# A nanobody against a KTSC domain-containing protein

Our nanobody covers a surface of helices and loops on a KTSC domain-containing protein, where charged side chains lie beside a hydrophobic patch.

Here is the target: MNDENTRAPEGQTPARPDIALFPVESNQVKAIGYDSATETLAMQFKHGAGAIYHYPGVTKELHEALMAAESIGKFFGKHIKPLPFTKYAPEPVAETAQQAEEAA

And here is the starting nanobody: EVQLVESGGGLVQAGGSLRLSCAASGFTISSYASDWYRQAPGKQRVVVASILKNGLTIYSNSVKGRFTISRDNAKNTVYLQMNSLKPEDTAVYYCAADRESYSSGDPDYWGQGTQVTVSS

The predicted pose of the binder on its target:
């Protein structure tokens, strides 16, 4: 296992990229994060088990429009929910929001 | 008395352009978000472009850089300029108006749709 400079995939499920989540005002959405380097939106919802969803292909413009929307939940359902996503196990990372990293 | 009327659809060759228009009557278009949806045969209706009440524009990834939504408040009309058209853009295009309220995911008003067919 000990490889000082190897980046090769190990054939396991990739770890969730570290994108810090910040609380938002919404009946449906608990928290949102964004990584501009990978153009990936991270979301957590108020309902369900607290899974974290990553939406690659969310441009900076789309993220800015989401954050400016009158209803974040409605905007999500209209413009983002149809996009491809990866679902990850729940993680309570809101208190470490200042540690949001571009390259996880 | 409230109406959205689309026009400008038709048959165009791949690589071509069309401009769709959506004329609103019975309400002020700028008081709503305006959307263009499309529905290909056998598929769900999906939003491809929106202009919010505050003027921000949003595009689906499939049309970004090729389509431009705009609003002319004096004419109470929303437009969709469609450039570099592909056969995959073939669909019925619907204009919709949306109050941006929290309580519903569906637009408040719909047009009847206009057919766009892109031949290869």
């Amino acid at each position: 296992m000990n490889d000082e400079n190897t980046r090769a995939p190990e054939g396991q499920t990739p770890a969730r990229p570290d994108i810090a989540l910040f609380p938002v005002e919404s009946n449906q959405v608990k928290a949102i994060g964004y990584d501009s380097a990978t153009e990936t939106l991270a979301m957590q919802f108020k309902h369900g088990a607290g899974a974290i969803y990553h939406y690659p292909g969310v441009t900076k413009e789309l993220h800015e429009a989401l954050m400016a929307a009158e209803s974040i939940g409605k905007f999500f359902g209209k413009h983002i929910k149809p996009l491809p996503f990866t679902k990850y196990a729940p993680e309570p990372v809101a208190e470490t929001a200042q540690q949001a990293e571009e390259a996880a | 008395e409230v109406q959205l009327v689309e026009s400008g659809g038709g048959l165009v060759q791949a690589g071509g352009s069309l401009r769709l228009s959506c004329a609103a009557s019975g309400f002020t278009i700028s008081s709503y978000a305006s959307d263009w949806y499309r529905q290909a045969p056998g598929k769900q209706r999906v939003v491809v472009a929106s202009i919010l009440k505050n003027g921000l524009t949003i595009y689906s990834n499939s049309v970004k850089g090729r389509f431009t939504i705009s609003r002319d408040n004096a004419k109470n009309t929303v437009y969709l300029q469609m450039n570099s058209l592909k056969p995959e853009d073939t669909a019925v295009y619907y204009c919709a108006a949306d109050r941006e309220s929290y309580s519903s995911g569906d637009p408040d008003y719909w047009g009847q749709g206009t057919q766009v067919t892109v031949s290869s």

Numbering runs sequentially along each chain, not by an antibody scheme. The binder's Asp35 forms a salt bridge with target Lys78, Asp98 with target Lys74 and Lys78, and Lys53 with target Glu70. Binder Ile58 rests on the hydrophobic patch.

All the structures and binding effects are computational predictions, not measurements. We compare each mutant with the parent, the best design so far, and every edit is in the binder.

## 1. S101W

We begin in CDR3, where Ser101 has no steady contact with the target. With tryptophan, predicted binding is reduced. The mutant cannot be placed reliably, perhaps because the ring crowds the loop, and we keep serine.

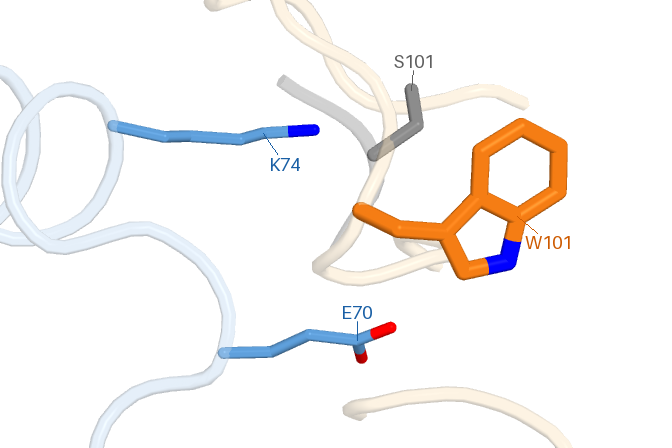
S101W is overlaid on the parent's pose near target Glu70 and Lys74, with the old side chain gray, the new one orange and target residues blue. In every panel, a dashed line is a polar contact in that particular model; the discussion ignores those that don't recur across predictions.

## 2. S103E/G105L

Further along CDR3, Ser103 has no consistent partner and Gly105 only grazes target Lys74. Computed binding goes up, and this mutant becomes the parent. Glu103 hydrogen-bonds to target Gln28, while Leu105 lies against target Gly77. Either the polar contact or the added packing could be responsible.

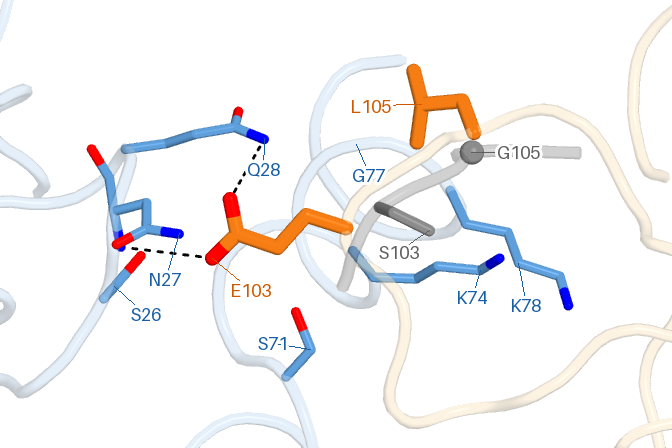
S103E/G105L is shown with target residues including Gln28, Lys74 and Gly77.

## 3. A33L

Ala33, in CDR1, just brushes target Lys78. Leucine is predicted to be very harmful, and no dependable pose emerges. A larger side chain may intrude where that lysine meets the binder's aspartates, so alanine stays.

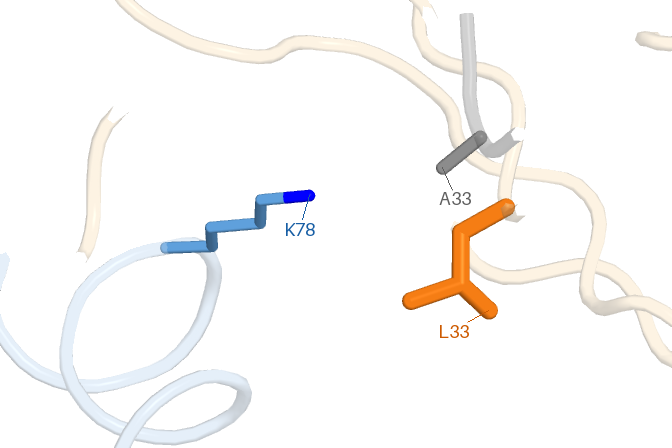
A33L appears beside target Lys78.

## 4. E100N

Glu100 of CDR3 sits against target Glu70, one negative charge beside another, and asparagine removes the binder's charge. The modelled interaction gets weaker, so we retain glutamate. The mutant's pose is uncertain, and the contacts do not explain the loss.

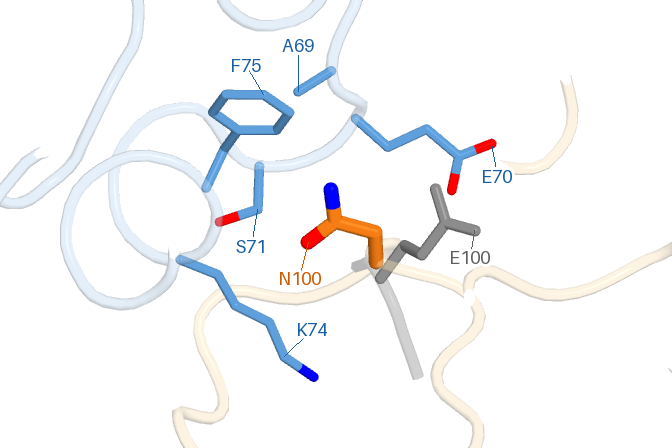
E100N is shown with target residues including Glu70, Ser71 and Lys74.

## 5. Y102S

Tyr102, also in CDR3, makes only glancing contact with target Ser71 and Lys74. With serine, predicted binding is improved, and we carry the edit forward. Serine skims the same residues, so the contacts offer no explanation; possibly the loop settles more easily without the ring.

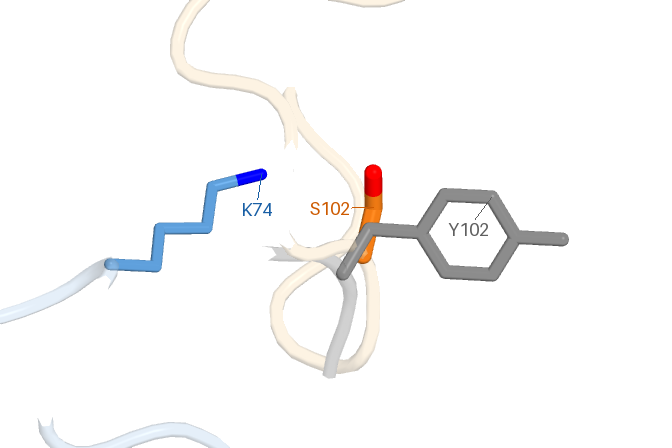
Y102S appears beside target Lys74.

## 6. K53Y

Now to CDR2, where Lys53 forms its salt bridge with target Glu70. Computed binding goes down sharply with tyrosine, and the parent stands. The ring scarcely reaches that glutamate, and binder Ser101 loses the backbone hydrogen bond it makes there in the parent. Losing the charge pair probably loosens the neighbouring loop too.

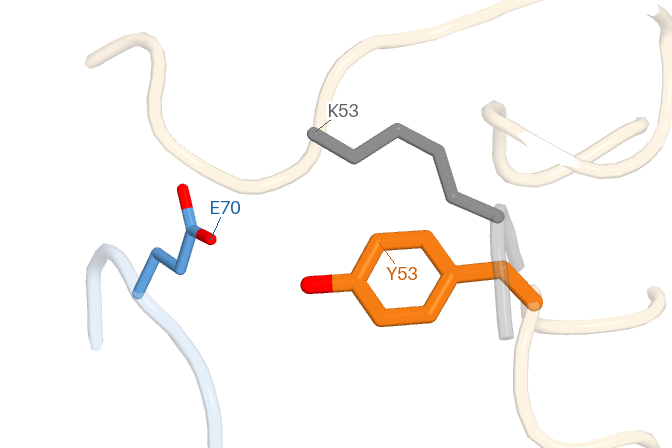
K53Y is shown with target Glu70.

## 7. K53Y/L105Q

Here tyrosine replaces the lysine paired with target Glu70, and glutamine replaces Leu105, which now lies across target Lys74, Gly77 and Lys78. This mutant is predicted to bind far more weakly, and we set it aside. It has no reliable pose. Since K53Y alone is so costly, we cannot tell what glutamine contributes.

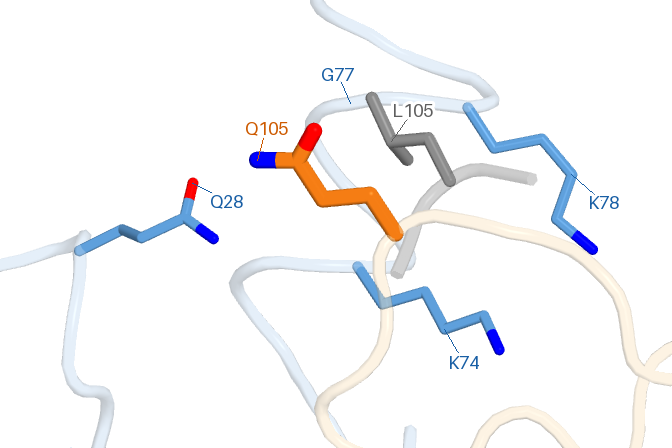
The L105Q edit is shown with target Gln28, Lys74, Gly77 and Lys78.

## 8. D98A/E100R

In CDR3, Asp98 pairs with target Lys74 and Lys78, while Glu100 lies near target Glu70. Replacing both acids greatly reduces predicted binding, so both stay. The model cannot settle on a complex. Arginine might attract the target's glutamate, but the lost salt bridges and a more positive loop facing lysines plausibly outweigh that.

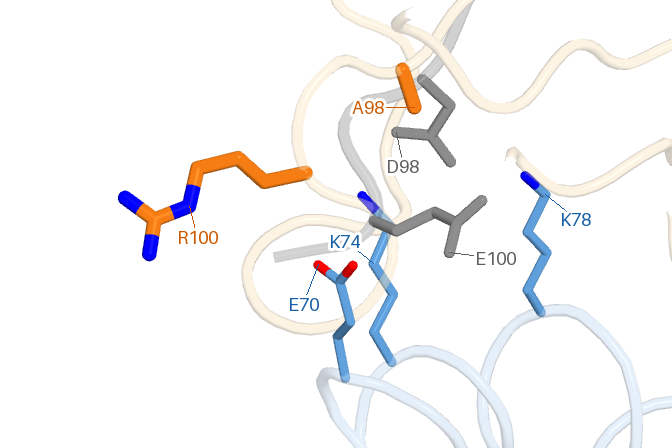
D98A/E100R is overlaid on the parent's pose near target Glu70, Lys74 and Lys78.

## 9. S101H

We return to Ser101, which in this parent makes a backbone hydrogen bond with target Glu70. Histidine makes the modelled interaction much weaker and is dropped. The hydrogen bond disappears, leaving faint contact with target Glu70 and Ser71. Together with the tryptophan result, this suggests little room for a ring.

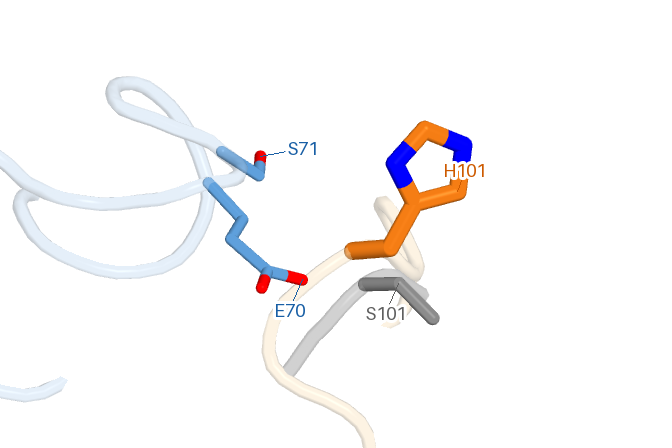
S101H appears with target Glu70 and Ser71.

## 10. K53H

This time histidine replaces Lys53, the partner of target Glu70. The edit is predicted to be harmful, and lysine remains. Histidine hardly meets the glutamate. Shorter than lysine and mostly uncharged, it probably shares tyrosine's inability to supply the salt bridge.

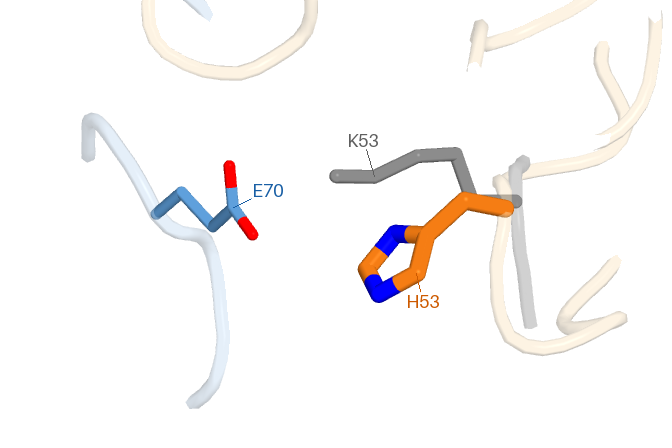
K53H is shown beside target Glu70.

## 11. L56F

Leu56, in CDR2, rests on target Ala65. With phenylalanine the modelled interaction gets stronger, giving us a new parent. The ring keeps that contact and extends to target Glu61 and Leu62. Its broader face likely buries more of this helix.

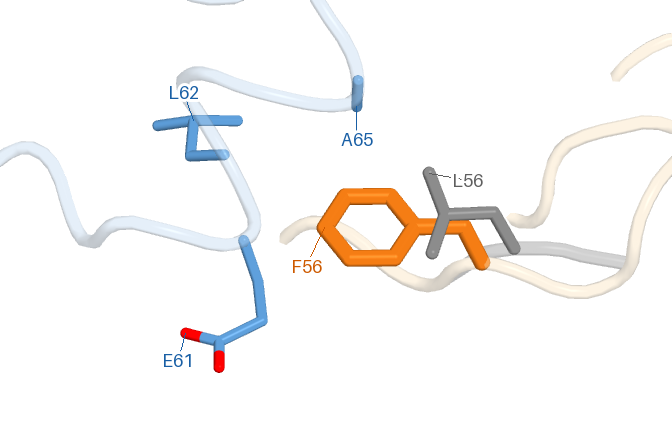
L56F is shown with target Glu61, Leu62 and Ala65.

## 12. F56L/L105S

Phe56 covers target Glu61, Leu62 and Ala65, and Leu105 covers target Lys74, Gly77 and Lys78. When both shrink, computed binding falls steeply, so we keep the parent. Leu56 only grazes target Glu61 and Ala65, as Ser105 does target Lys74. Binder Asp106 gains a backbone hydrogen bond to that lysine while binder Arg99 loses its own, and binder Asp35 gains packing against target Lys78. Thinner hydrophobic contact at both edited sites is the likely cause.

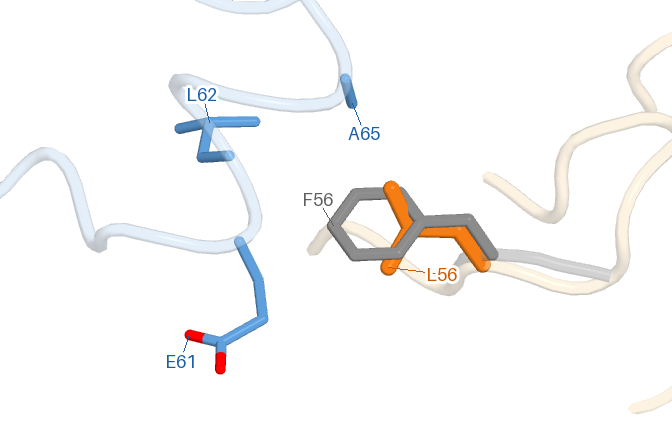
The F56L edit appears with target Glu61, Leu62 and Ala65.

## 13. I58L

Ile58 of CDR2 nestles against target Leu62, Phe75 and His79. With its isomer leucine, the nanobody is predicted to bind much more weakly, and isoleucine stays. Only the contact with target His79 survives. The side chains are equal in size, so the fit seems to depend on where they branch.

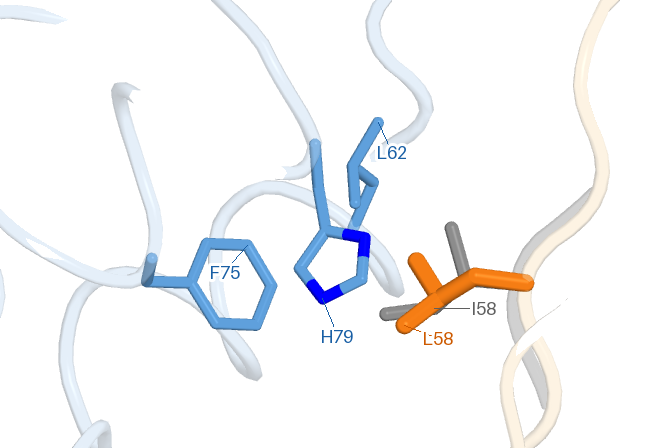
I58L is shown with target Leu62, Phe75 and His79.

## 14. S102Y/L105D

Ser102 lightly touches target Ser71 and Lys74, while Leu105 leans on target Lys74, Gly77 and Lys78. Predicted binding is greatly reduced by this pair, and neither edit is kept. No trustworthy pose results. Tyrosine reverses an earlier gain, and aspartate may be a poor substitute for leucine's packing even beside lysines, but we cannot separate their effects.

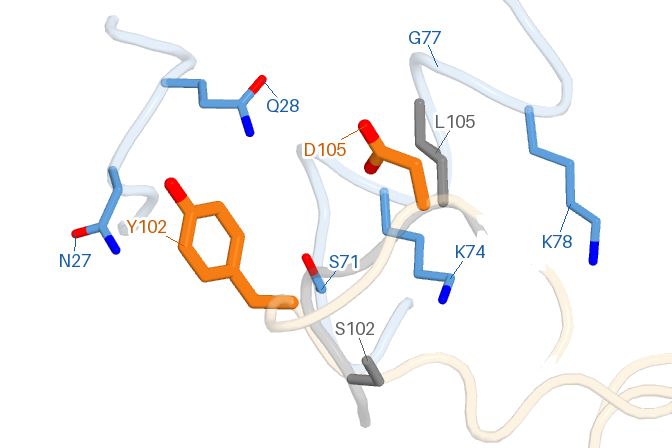
S102Y/L105D appears with target residues including Ser71, Lys74, Gly77 and Lys78.

## 15. I58H

Histidine now takes the place of Ile58 against target Leu62, Phe75 and His79. Computed binding drops a long way, leaving the parent in place. The mutant's position on the target is unclear. A flat, polar ring presumably fails to match a patch that suits isoleucine's shape.

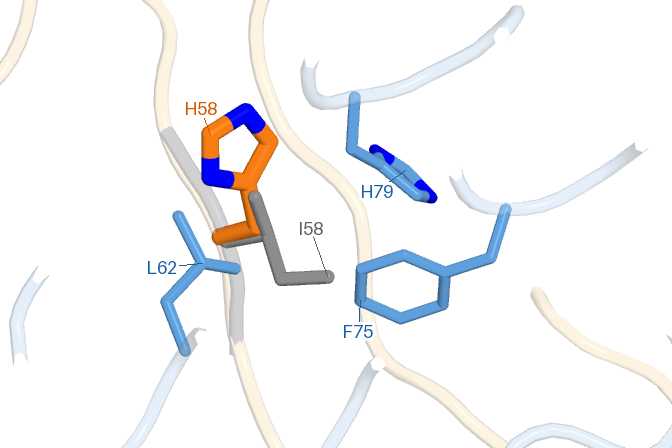
I58H is overlaid on the parent's pose near target Leu62, Phe75 and His79.

## 16. K53Y/E100N

Binder Lys53 and Glu100 both face target Glu70, the first with opposite charge and the second with like charge. Changing them together is predicted to be very harmful, and the parent holds. No reliable complex forms in the model. Each edit is also unfavorable alone, and removing the like charge apparently cannot make up for the lost salt bridge.

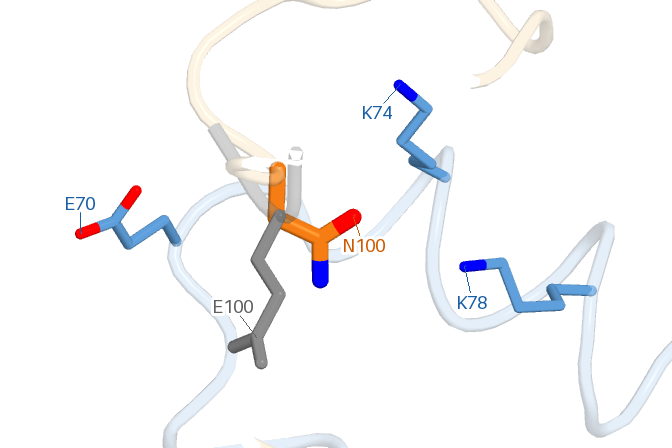
The E100N edit is shown with target Glu70, Lys74 and Lys78.

## What this target wants

The best design carries L56F/Y102S/S103E/G105L and is predicted to bind far more tightly than the start, with a confidently modelled interface.

Here is its sequence: EVQLVESGGGLVQAGGSLRLSCAASGFTISSYASDWYRQAPGKQRVVVASILKNGFTIYSNSVKGRFTISRDNAKNTVYLQMNSLKPEDTAVYYCAADRESSESLDPDYWGQGTQVTVSS

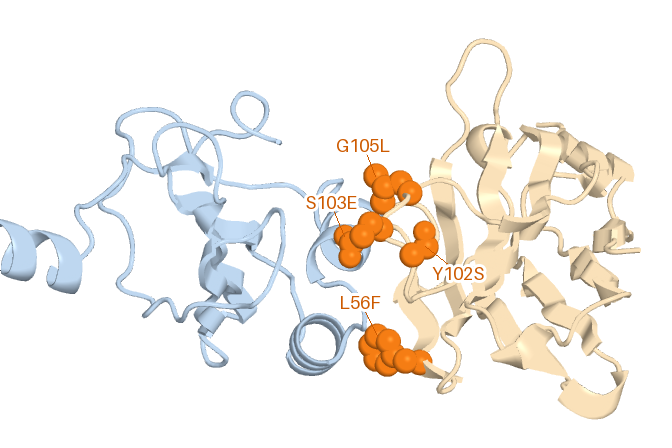
The whole final complex shows the target in pale blue and the binder in pale orange, with side chains that differ from the start as orange spheres.

The predictions favor matched charges: binder Lys53 against target Glu70, and binder Asp35 and Asp98 against the target's Lys74 and Lys78 pair. They also favor well-fitted hydrophobic side chains: aromatic Phe56 on the target helix around Ala65, Ile58 on target Leu62, Phe75 and His79, and Leu105 over target Gly77, although position 105 is never changed alone.

In CDR3, small serines are preferred at 101 and 102. Backbone hydrogen bonds link binder Ser101 to target Glu70, and binder Arg99 and Ser104 to target Lys74. Binder Glu103 ends up hydrogen-bonded to target Ser71.

For predicted binding, avoid bulk at binder positions 33 and 101, losing the positive charge at 53, or reshaping Ile58. Be wary of polar replacements for Leu105, and keep Glu100, which the predictions prefer despite the like charge beside it.